# Reading a binder interface, one replacement at a time

The target is a winged helix-turn-helix transcriptional regulator from Actinomycetes.

Target sequence: MVVKSREREKKTDRVFFALSDATRRDIVTQTLDRERSVSELGRLYPISLTAVQKHVEVLVDARLVSKHRSGREQLVRGEIEQLRRAHQLLDGLEALWRARLERFEDVLSETTRRESE

Starting binder, a 69-residue minibinder: ESLFERRMRRLFRYGLRLYGVDGKDFDKEALNQEFVRKIEAVFARGDLSEDELAHETVRALIDLIKRVQ

Co-folded model of the target and the binder:
């Protein structure tokens, strides 16, 4: 599989993938008002600590949270500026969805004709 | 309800109105939840352009709307 190498599309893909999971969306929310340790996050969700750690890594990769060491703990902080940018990306995508949905009657008619062959 | 889910619900309701099925008798909340899960799966695929994401998202919604037309 050939992955596009354009940095903008890679960054956008990471954000959308990160937001595809309800637990990851909640982790961002829970870390906006204050930092929380990975251990603390592990106690908030009915999944293994290893699964929480994997979610945090996906969020770090998307830059929606950051992680730093404090003593023996890894502290996670939601990144408000990156979350705002993610919301802007979603606004643009929603505009595309609405535009396509509004014109879909024409596309649907063409698609139905082609698929019924 | 997250901002993501609020956005999906907004689009879902818009689609129902646009296709004239918002007044029909069916479990709208169940269908909305199914829509959200379909969009989560689309977002989870990776390697999709914004244009491809929009295409897949709209097709998923239309497929659900056709079930109640």
């Amino acid at each position: 599989m050939v992955v596009k190498s354009r940095e903008r599309e890679k960054k956008t893909d990471r954000v959308f993938f990160a937001l595809s999971d309800a637990t990851r969306r909640d982790i961002v929310t829970q870390t906006l008002d204050r930092e929380r340790s990975v251990s603390e996050l592990g106690r908030l969700y009915p999944i293994s600590l290893t699964a929480v750690q994997k979610h945090v890594e996906v969020l770090v990769d998307a830059r929606l949270v950051s992680k730093h060491r404090s003593g023996r703990e890894q502290l996670v902080r939601g990144e408000i500026e990156q979350l705002r940018r993610a919301h802007q990306l979603l606004d643009g995508l929603e505009a595309l969805w609405r535009a396509r949905l509004e014109r879909f009657e024409d596309v649907l008619s063409e698609t139905t004709r082609r698929e019924s062959e | 309800e997250s901002l993501f889910e609020r956005r999906m619900r907004r689009l879902f309701r818009y689609g129902l109105r646009l296709y004239g099925v918002d007044g029909k008798d069916f479990d709208k909340e169940a269908l909305n939840q199914e829509f959200v899960r379909k969009i989560e799966a689309v977002f989870a695929r990776g390697d999709l352009s914004e244009d491809e994401l929009a295409h897949e998202t709209v097709r998923a919604l239309i497929d659900l709307i056709k079930r109640v037309q």

Every structure and every outcome described here is computed, not measured, so each statement about binding is a prediction.

## 1. Phe4Tyr, Arg7Glu and Asp51Leu

The first variant makes three replacements in the starting design, which is the best design so far. Phe4 and Arg7 sit on the binder's helix 1. Phe4 packs against the target's Arg25, while Arg7 packs on Leu90 and forms salt bridges with Asp91 and Glu94. Asp51, on helix 3, forms a salt bridge with the target's Arg100.

After Phe4Tyr, Arg7Glu and Asp51Leu, the predicted affinity for the target is much lower. The variant isn't placed confidently on the target, so no new contacts can be read. A likely contributor is charge: Glu7 would put a negative group near Asp91 and Glu94, and Leu51 cannot pair with Arg100. The three effects can't be separated, and the starting design is kept.

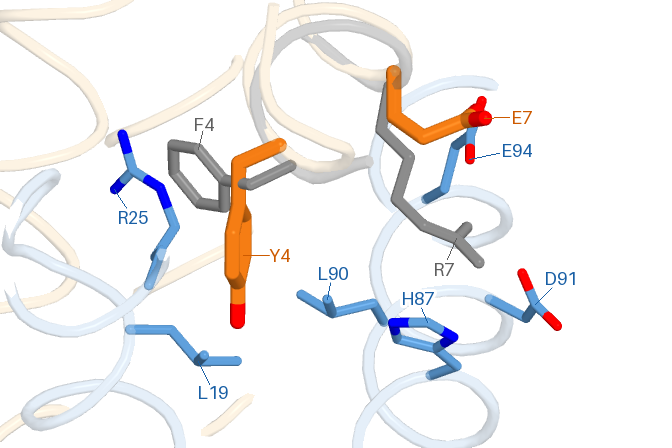
Close-up of Arg7Glu and Phe4Tyr laid onto the earlier design's pose, with old side chains in gray, new ones in orange, and target residues including Arg25, Leu90, Asp91 and Glu94 in blue. Each close-up shows one of several predicted models, with close polar atoms joined by dashes; the text goes by what most predictions agree on, which may be fewer bonds.

## 2. Arg7Tyr

This variant returns to position 7 with a single replacement. In the best design so far, Arg7 packs on the target's Leu90 and pairs with Asp91 and Glu94.

When Arg7Tyr is modeled, the complex with the target is stabilized. Tyr7 packs on Leu90, Asp91 and Glu94, and its side chain hydrogen-bonds to Asp91 and to the backbone of His87. Elsewhere, the binder's Glu50 now also packs on the target's Thr12, while Leu53 loses its packing on Leu93. The salt bridges are gone, but an aromatic ring with a hydroxyl probably suits this mixed greasy and polar patch better. Arg7Tyr is carried forward.

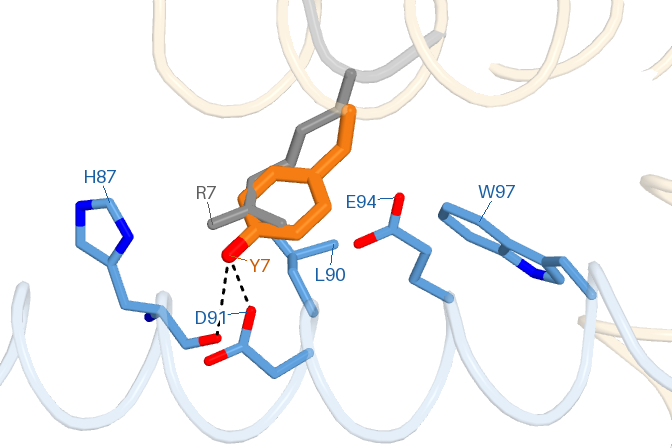
Close-up of Arg7Tyr with the target's His87, Leu90, Asp91, Glu94 and Trp97.

## 3. His55Asp

His55 lies on helix 3 of the binder, where it makes only slight contact with the target's Arg100 and Phe104. The replacement exchanges it for a smaller, negatively charged residue.

His55Asp, applied to this binder, yields a predicted binder of the target roughly equivalent to the best design so far. Asp55 does form a salt bridge with Arg100, but the neighboring Ala54 loses its packing on Leu96. One possible reason for the small net effect is that Arg100 already has a negative partner in the binder's Asp51. The replacement is not carried forward here, and His55 stays.

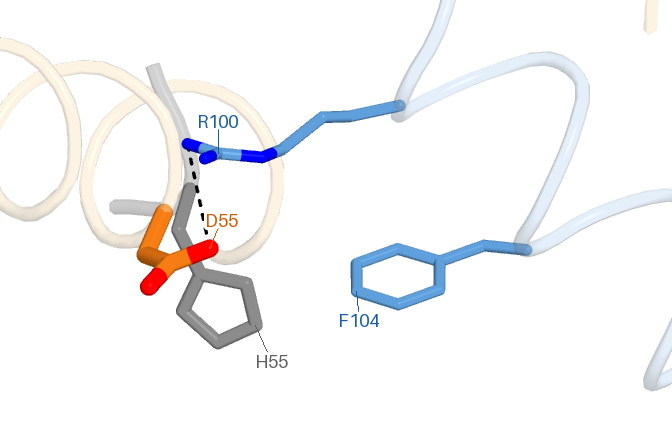
Close-up of His55Asp with the target's Arg100 and Phe104.

## 4. Met8Leu

Met8 is on helix 1 and packs on the target's Trp97. Leucine is also hydrophobic, but branched and less flexible.

The Met8Leu variant of this binder is predicted to be a stronger binder than the best design so far. Leu8 still packs on Trp97, so the direct contact looks much the same on paper. The binder's His55 also gains a hydrogen bond to Arg100. The contacts alone don't explain the gain; the stiffer leucine side chain may simply lose less freedom on binding. Met8Leu is carried forward alongside Tyr7.

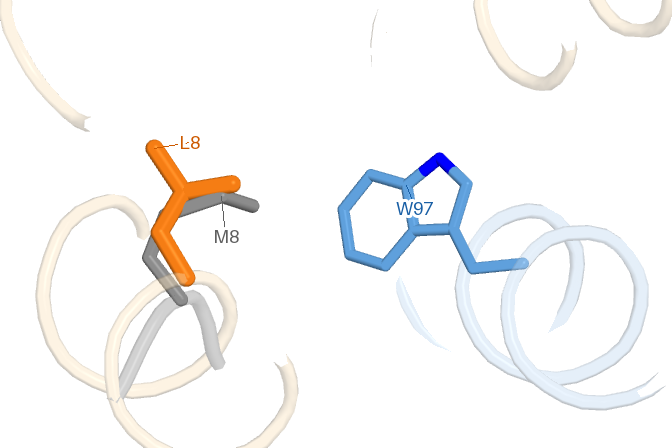
Close-up of Met8Leu with the target's Trp97.

## 5. Leu48His

Leu48 is in a loop of the binder and comes only marginally close to the target's Asp13. The replacement puts a polar ring where there was a greasy side chain.

Leu48His is expected to weaken binding severely. The variant has no reliably predicted placement on the target, so there are no new contacts to compare. With so little target contact to lose, the interface offers no explanation. The cause may lie within the binder itself, if Leu48 helps hold its fold together. The best design so far is unchanged.

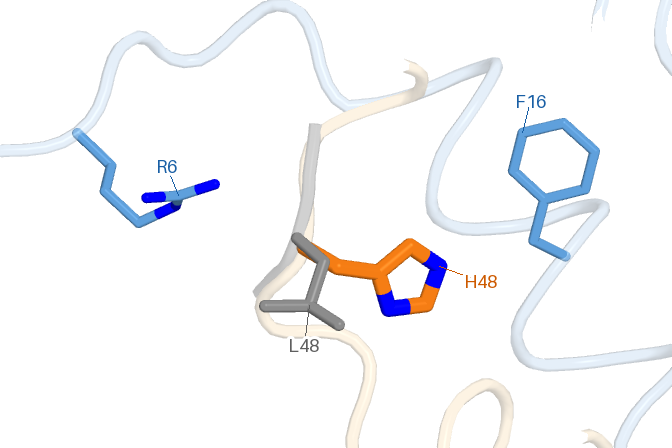
Close-up of Leu48His laid onto the earlier design's pose, with the target's Arg6 and Phe16.

## 6. Leu3His, Leu11Met and Tyr19Phe

All three replacements fall on helix 1. Leu3 packs on the target's His87 and Leu90, Leu11 on Trp97, and Tyr19 on Leu101, Phe104 and Leu108.

After Leu3His, Leu11Met and Tyr19Phe, the predicted affinity for the target is lower. His3 keeps His87 but loses Leu90. Met11 still packs on Trp97. Phe19 keeps Leu101 and Leu108, and exchanges Phe104 for Glu105. Farther off, Tyr7 loses its hydrogen bonds to His87 and Asp91, although Arg10 gains a salt bridge with Asp91. The lost hydrogen bonds and the more polar residue 3 could both contribute, but no single replacement can be blamed. None is kept.

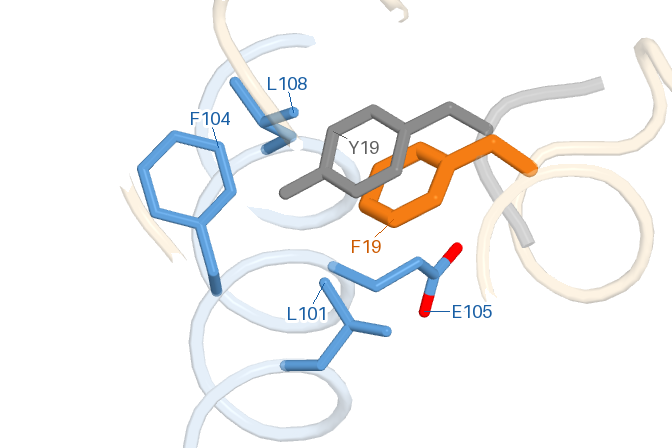
Close-up of Tyr19Phe with the target's Leu101, Phe104, Glu105 and Leu108.

## 7. Glu50Asp

Glu50, on helix 3, packs on the target's Thr12, Phe16 and Leu93. Aspartate carries the same charge on a side chain one carbon shorter.

When Glu50Asp is modeled, the complex with the target is strongly destabilized. Asp50 keeps only faint contact with Thr12, Leu93 and Leu96, and His55 loses its hydrogen bond to Arg100. Since the charge is unchanged, the shorter reach is the likely problem, although the size of the drop seems larger than these contacts account for. Glu50 stays.

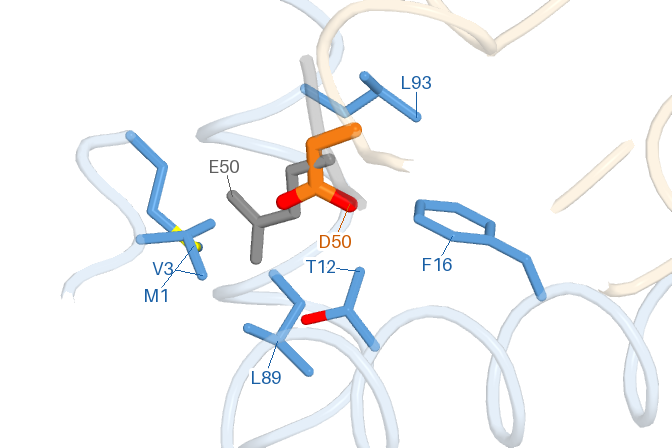
Close-up of Glu50Asp with target residues including Thr12, Phe16 and Leu93.

## 8. Leu3Phe, His55Asp and Arg59Lys

This variant revisits two positions and adds a third. Leu3 packs on the target's His87 and Leu90, His55 hydrogen-bonds to Arg100, and Arg59, on helix 3, has no steady target contact.

Leu3Phe, His55Asp and Arg59Lys, applied together to this binder, yield a tighter predicted binder of the target. Phe3 packs on Leu19, Leu83, Ala86, His87 and Leu90. Asp55 forms a salt bridge with Arg100, and Lys59 still has no steady contact. Tyr19 also gains a hydrogen bond to the backbone of Glu105. The larger aromatic ring at position 3 is a plausible source of the gain, since it reaches more of a greasy pocket, but the three were not tested apart in this design. All three are carried forward.

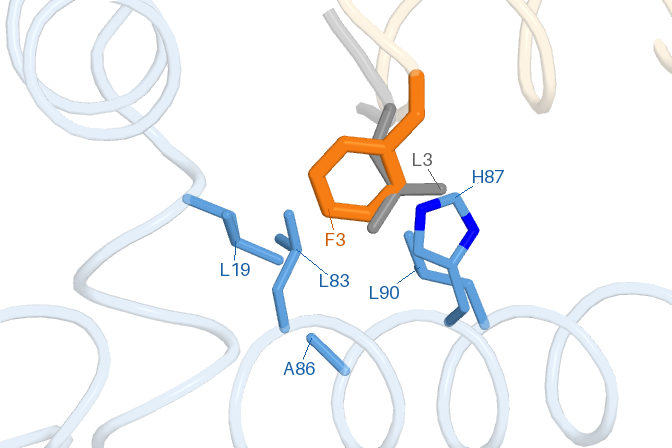
Close-up of Leu3Phe with the target's Leu19, Leu83, Ala86, His87 and Leu90.

## 9. Leu18Pro

Leu18 sits on helix 1 and packs on the target's Leu101, Glu102 and Glu105. The replacement introduces proline within the helix.

The Leu18Pro variant of this binder is predicted to be a much weaker binder than the best design so far. No dependable pose emerges, so the new contacts remain unknown. Proline lacks the backbone hydrogen that a helix normally uses for hydrogen bonding, so it probably disturbs helix 1, which carries much of the interface. Leu18 stays.

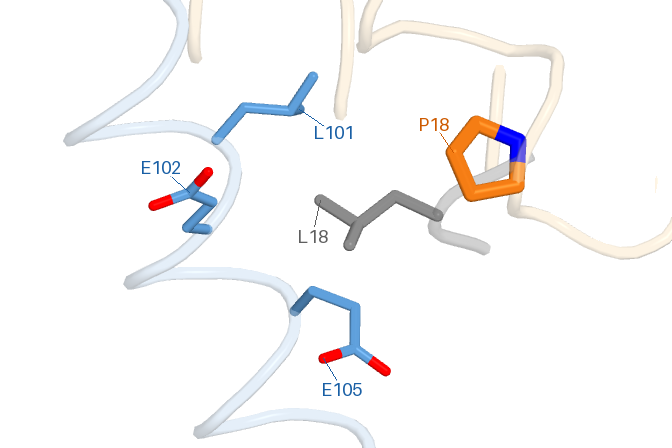
Close-up of Leu18Pro laid onto the earlier design's pose, with the target's Leu101, Glu102 and Glu105.

## 10. Tyr7Phe, Tyr14Lys and Asp55Tyr

Tyr7 packs on the target's Leu90, Asp91 and Glu94, and hydrogen-bonds to Asp91 and the His87 backbone. Tyr14, also on helix 1, packs on Arg98, Leu101 and Glu102, with a hydrogen bond to Glu102. Asp55 pairs with Arg100.

Together, Tyr7Phe, Tyr14Lys and Asp55Tyr are expected to weaken binding greatly. Phe7 still packs on Leu90 and Glu94 but loses both hydrogen bonds. Lys14 sits near Arg98, a like charge, and Tyr55 finds no steady contact. Lost polar contacts and the new repulsion are plausible causes, though their shares are unknown. The best design so far is unchanged.

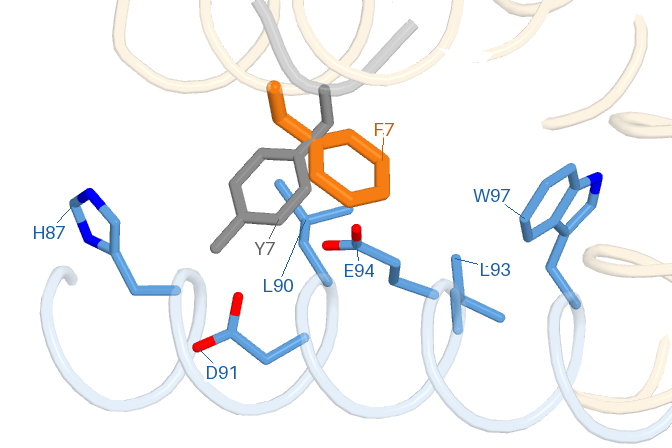
Close-up of Tyr7Phe with target residues including His87, Leu90, Asp91 and Glu94.

## 11. Leu11Phe

Leu11, on helix 1, packs on the target's Trp97. This time it is replaced alone, by a larger aromatic residue.

After Leu11Phe, the predicted affinity for the target is about the same. Phe11 packs on Trp97 and also reaches Arg98 and Leu101. The extra contacts bring no clear benefit, perhaps because fitting the bulkier ring has a cost that offsets them. Leu11 is retained.

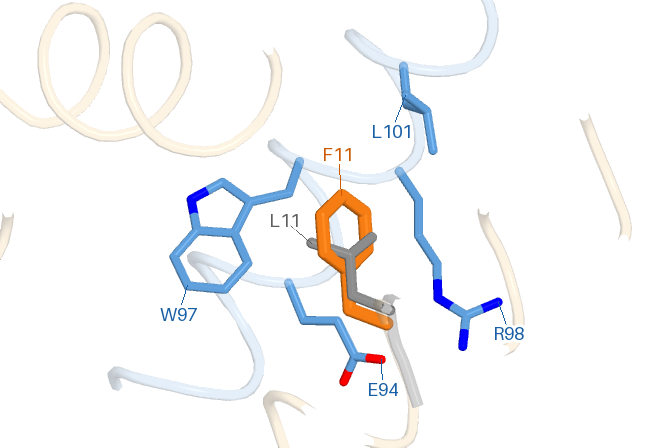
Close-up of Leu11Phe with the target's Glu94, Trp97, Arg98 and Leu101.

## 12. Arg10Met, Glu40Gln and Thr57Lys

Arg10, on helix 1, forms a salt bridge with the target's Glu94, though it also lies near the like-charged Arg98. Glu40, on helix 2, packs on Ser20 and pairs with Arg25. Thr57, on helix 3, packs on Trp97.

When Arg10Met, Glu40Gln and Thr57Lys are modeled together, the complex with the target is severely destabilized. The prediction settles on no trustworthy pose. Neither Met10 nor Gln40 can form the salt bridge its predecessor made, which may contribute, but the trio can't be untangled. All three original residues stay.

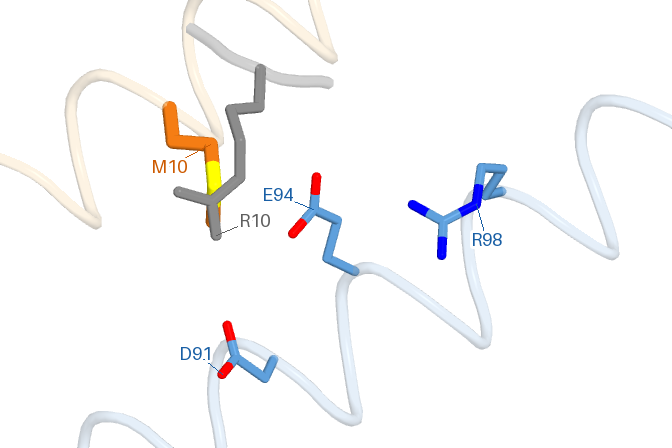
Close-up of Arg10Met with the target's Asp91, Glu94 and Arg98.

## 13. Tyr14Leu

Tyr14 is now replaced alone. It packs on the target's Arg98, Leu101 and Glu102, and hydrogen-bonds to Glu102.

Tyr14Leu, applied to this binder, yields a predicted binder of the target about equivalent to the best design so far. Leu14 keeps its packing on Arg98 and Leu101 but loses Glu102 altogether, and Tyr19 no longer packs on Leu101. The hydrogen bond to Glu102 therefore seems to add little overall, perhaps because the greasy contact matters more here. Tyr14 is kept.

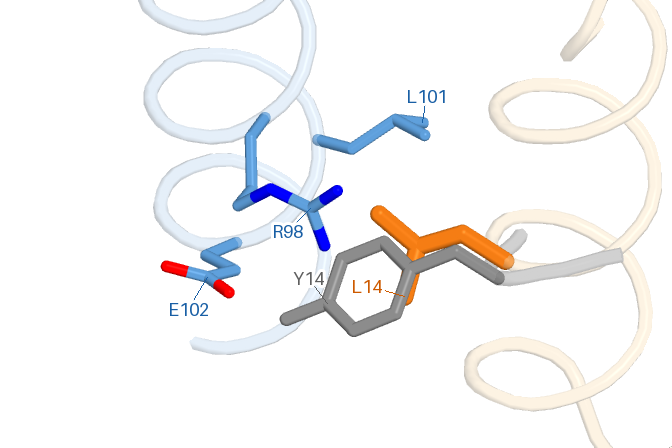
Close-up of Tyr14Leu with the target's Arg98, Leu101 and Glu102.

## 14. Phe4Met, Leu18Tyr and Glu40Asp

Phe4 packs on the target's Arg25; Leu18 packs on Leu101, Glu102 and Glu105; Glu40 packs on Ser20 and pairs with Arg25.

The Phe4Met, Leu18Tyr and Glu40Asp variant of this binder is predicted to be far weaker than the best design so far. Its position on the target is too uncertain to give contacts. Asp40 keeps the charge but has a shorter reach toward Arg25, and Tyr18 is bulkier than leucine; either might matter, and nothing here isolates them. The best design so far stands.

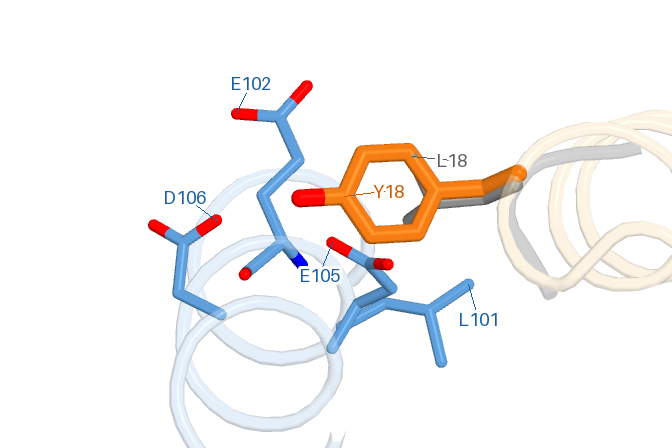
Close-up of Leu18Tyr laid onto the earlier design's pose, with the target's Leu101, Glu102, Glu105 and Asp106.

## 15. Tyr7Glu

This single replacement removes the ring that packs on the target's Leu90, Asp91 and Glu94, along with its hydrogen bonds to Asp91 and the His87 backbone.

Tyr7Glu is expected to weaken binding drastically. The model gives no confident placement from which to read contacts. The likely reason is charge: a glutamate here would face the target's own acidic Asp91 and Glu94. Tyr7 stays.

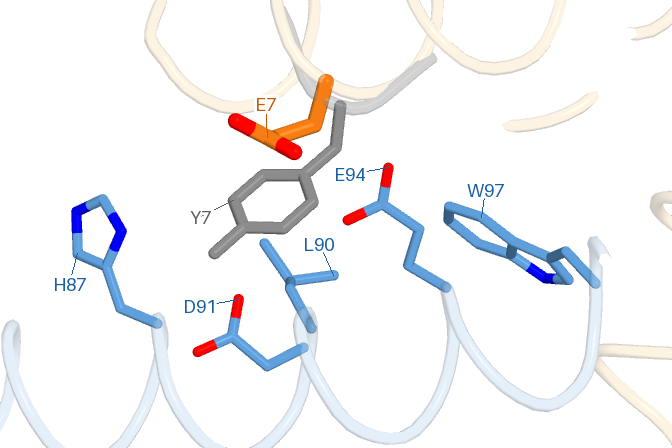
Close-up of Tyr7Glu laid onto the earlier design's pose, with target residues including His87, Leu90, Asp91 and Glu94.

## 16. Leu11Gln

Position 11 is tested once more, with a polar side chain in place of the leucine that packs on the target's Trp97.

After Leu11Gln, the predicted affinity for the target is lower. Gln11 hydrogen-bonds to Glu94 and Trp97 and packs on both, while Phe3 loses its contact with Ala86. More contacts at position 11 don't mean better binding: burying a polar side chain beside a large aromatic probably costs more than the new hydrogen bonds return. Leu11 stays.

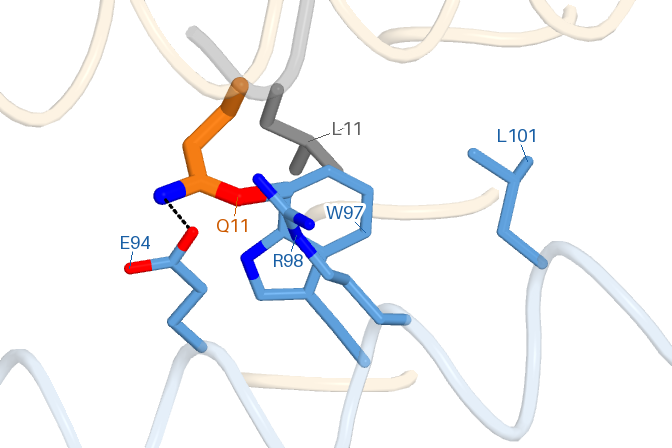
Close-up of Leu11Gln with the target's Glu94, Trp97, Arg98 and Leu101.

## 17. Asp51Asn

Asp51, on helix 3, forms a salt bridge with the target's Arg100. Asparagine is similar in size but uncharged.

When Asp51Asn is modeled, the complex with the target is more or less unaffected. Asn51 replaces the salt bridge with a hydrogen bond to Arg100. The binder's Asp55 can still supply a negative charge there, which may be why the loss is tolerated. Asp51 is kept.

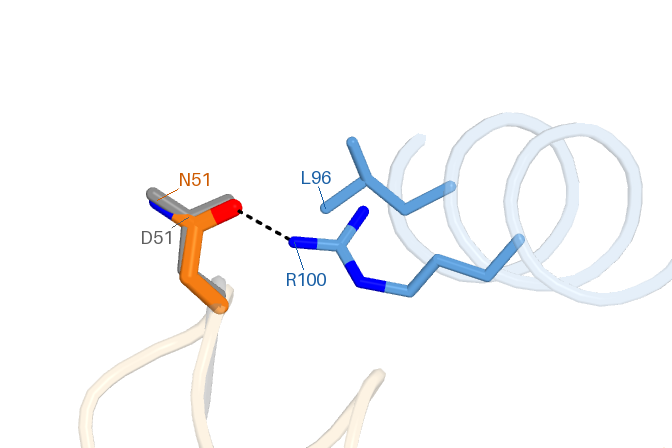
Close-up of Asp51Asn with the target's Leu96 and Arg100.

The overall best is therefore the design from the eighth variant, carrying Leu3Phe, Arg7Tyr, Met8Leu, His55Asp and Arg59Lys. It is predicted to bind far better than the starting design.

Final binder: ESFFERYLRRLFRYGLRLYGVDGKDFDKEALNQEFVRKIEAVFARGDLSEDELADETVKALIDLIKRVQ

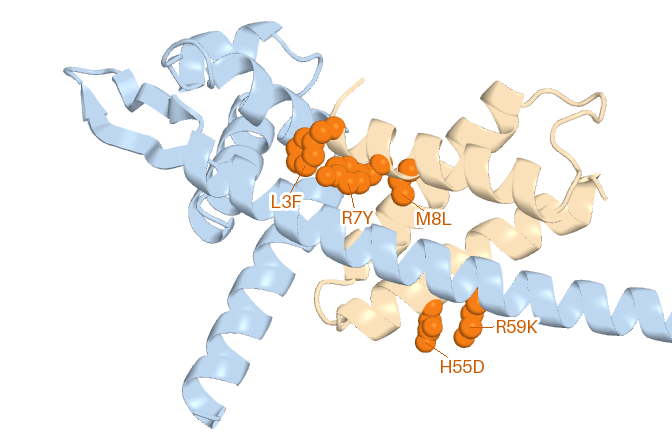
The whole final complex, with the target in pale blue, the binder in pale orange, and the side chains that differ from the start as orange spheres.

## What this target wants from a binder

The predictions favor a helix 1 that lays greasy and aromatic side chains along the target. Position 7 has the clearest lesson: tyrosine beats arginine, and glutamate fails badly beside Asp91 and Glu94. Position 8 favors leucine against Trp97. Position 11 accepts leucine or phenylalanine but not glutamine, and position 14 accepts tyrosine or leucine. At position 3, phenylalanine looks favorable, though it was tested only in company.

Helix 3 needs glutamate at position 50, where aspartate is too costly. Arg100 welcomes a polar or acidic partner, but positions 51 and 55 show that neither a second negative charge nor a full salt bridge is clearly essential. Glu40 and Arg10 offer salt bridges to Arg25 and Glu94, and are best left alone, although their replacements were tested only in groups.

The predictions advise against proline at position 18, histidine at position 48, and acidic residues facing the target's acidic patch. They also caution against counting contacts: several replacements gain them without any predicted gain in binding.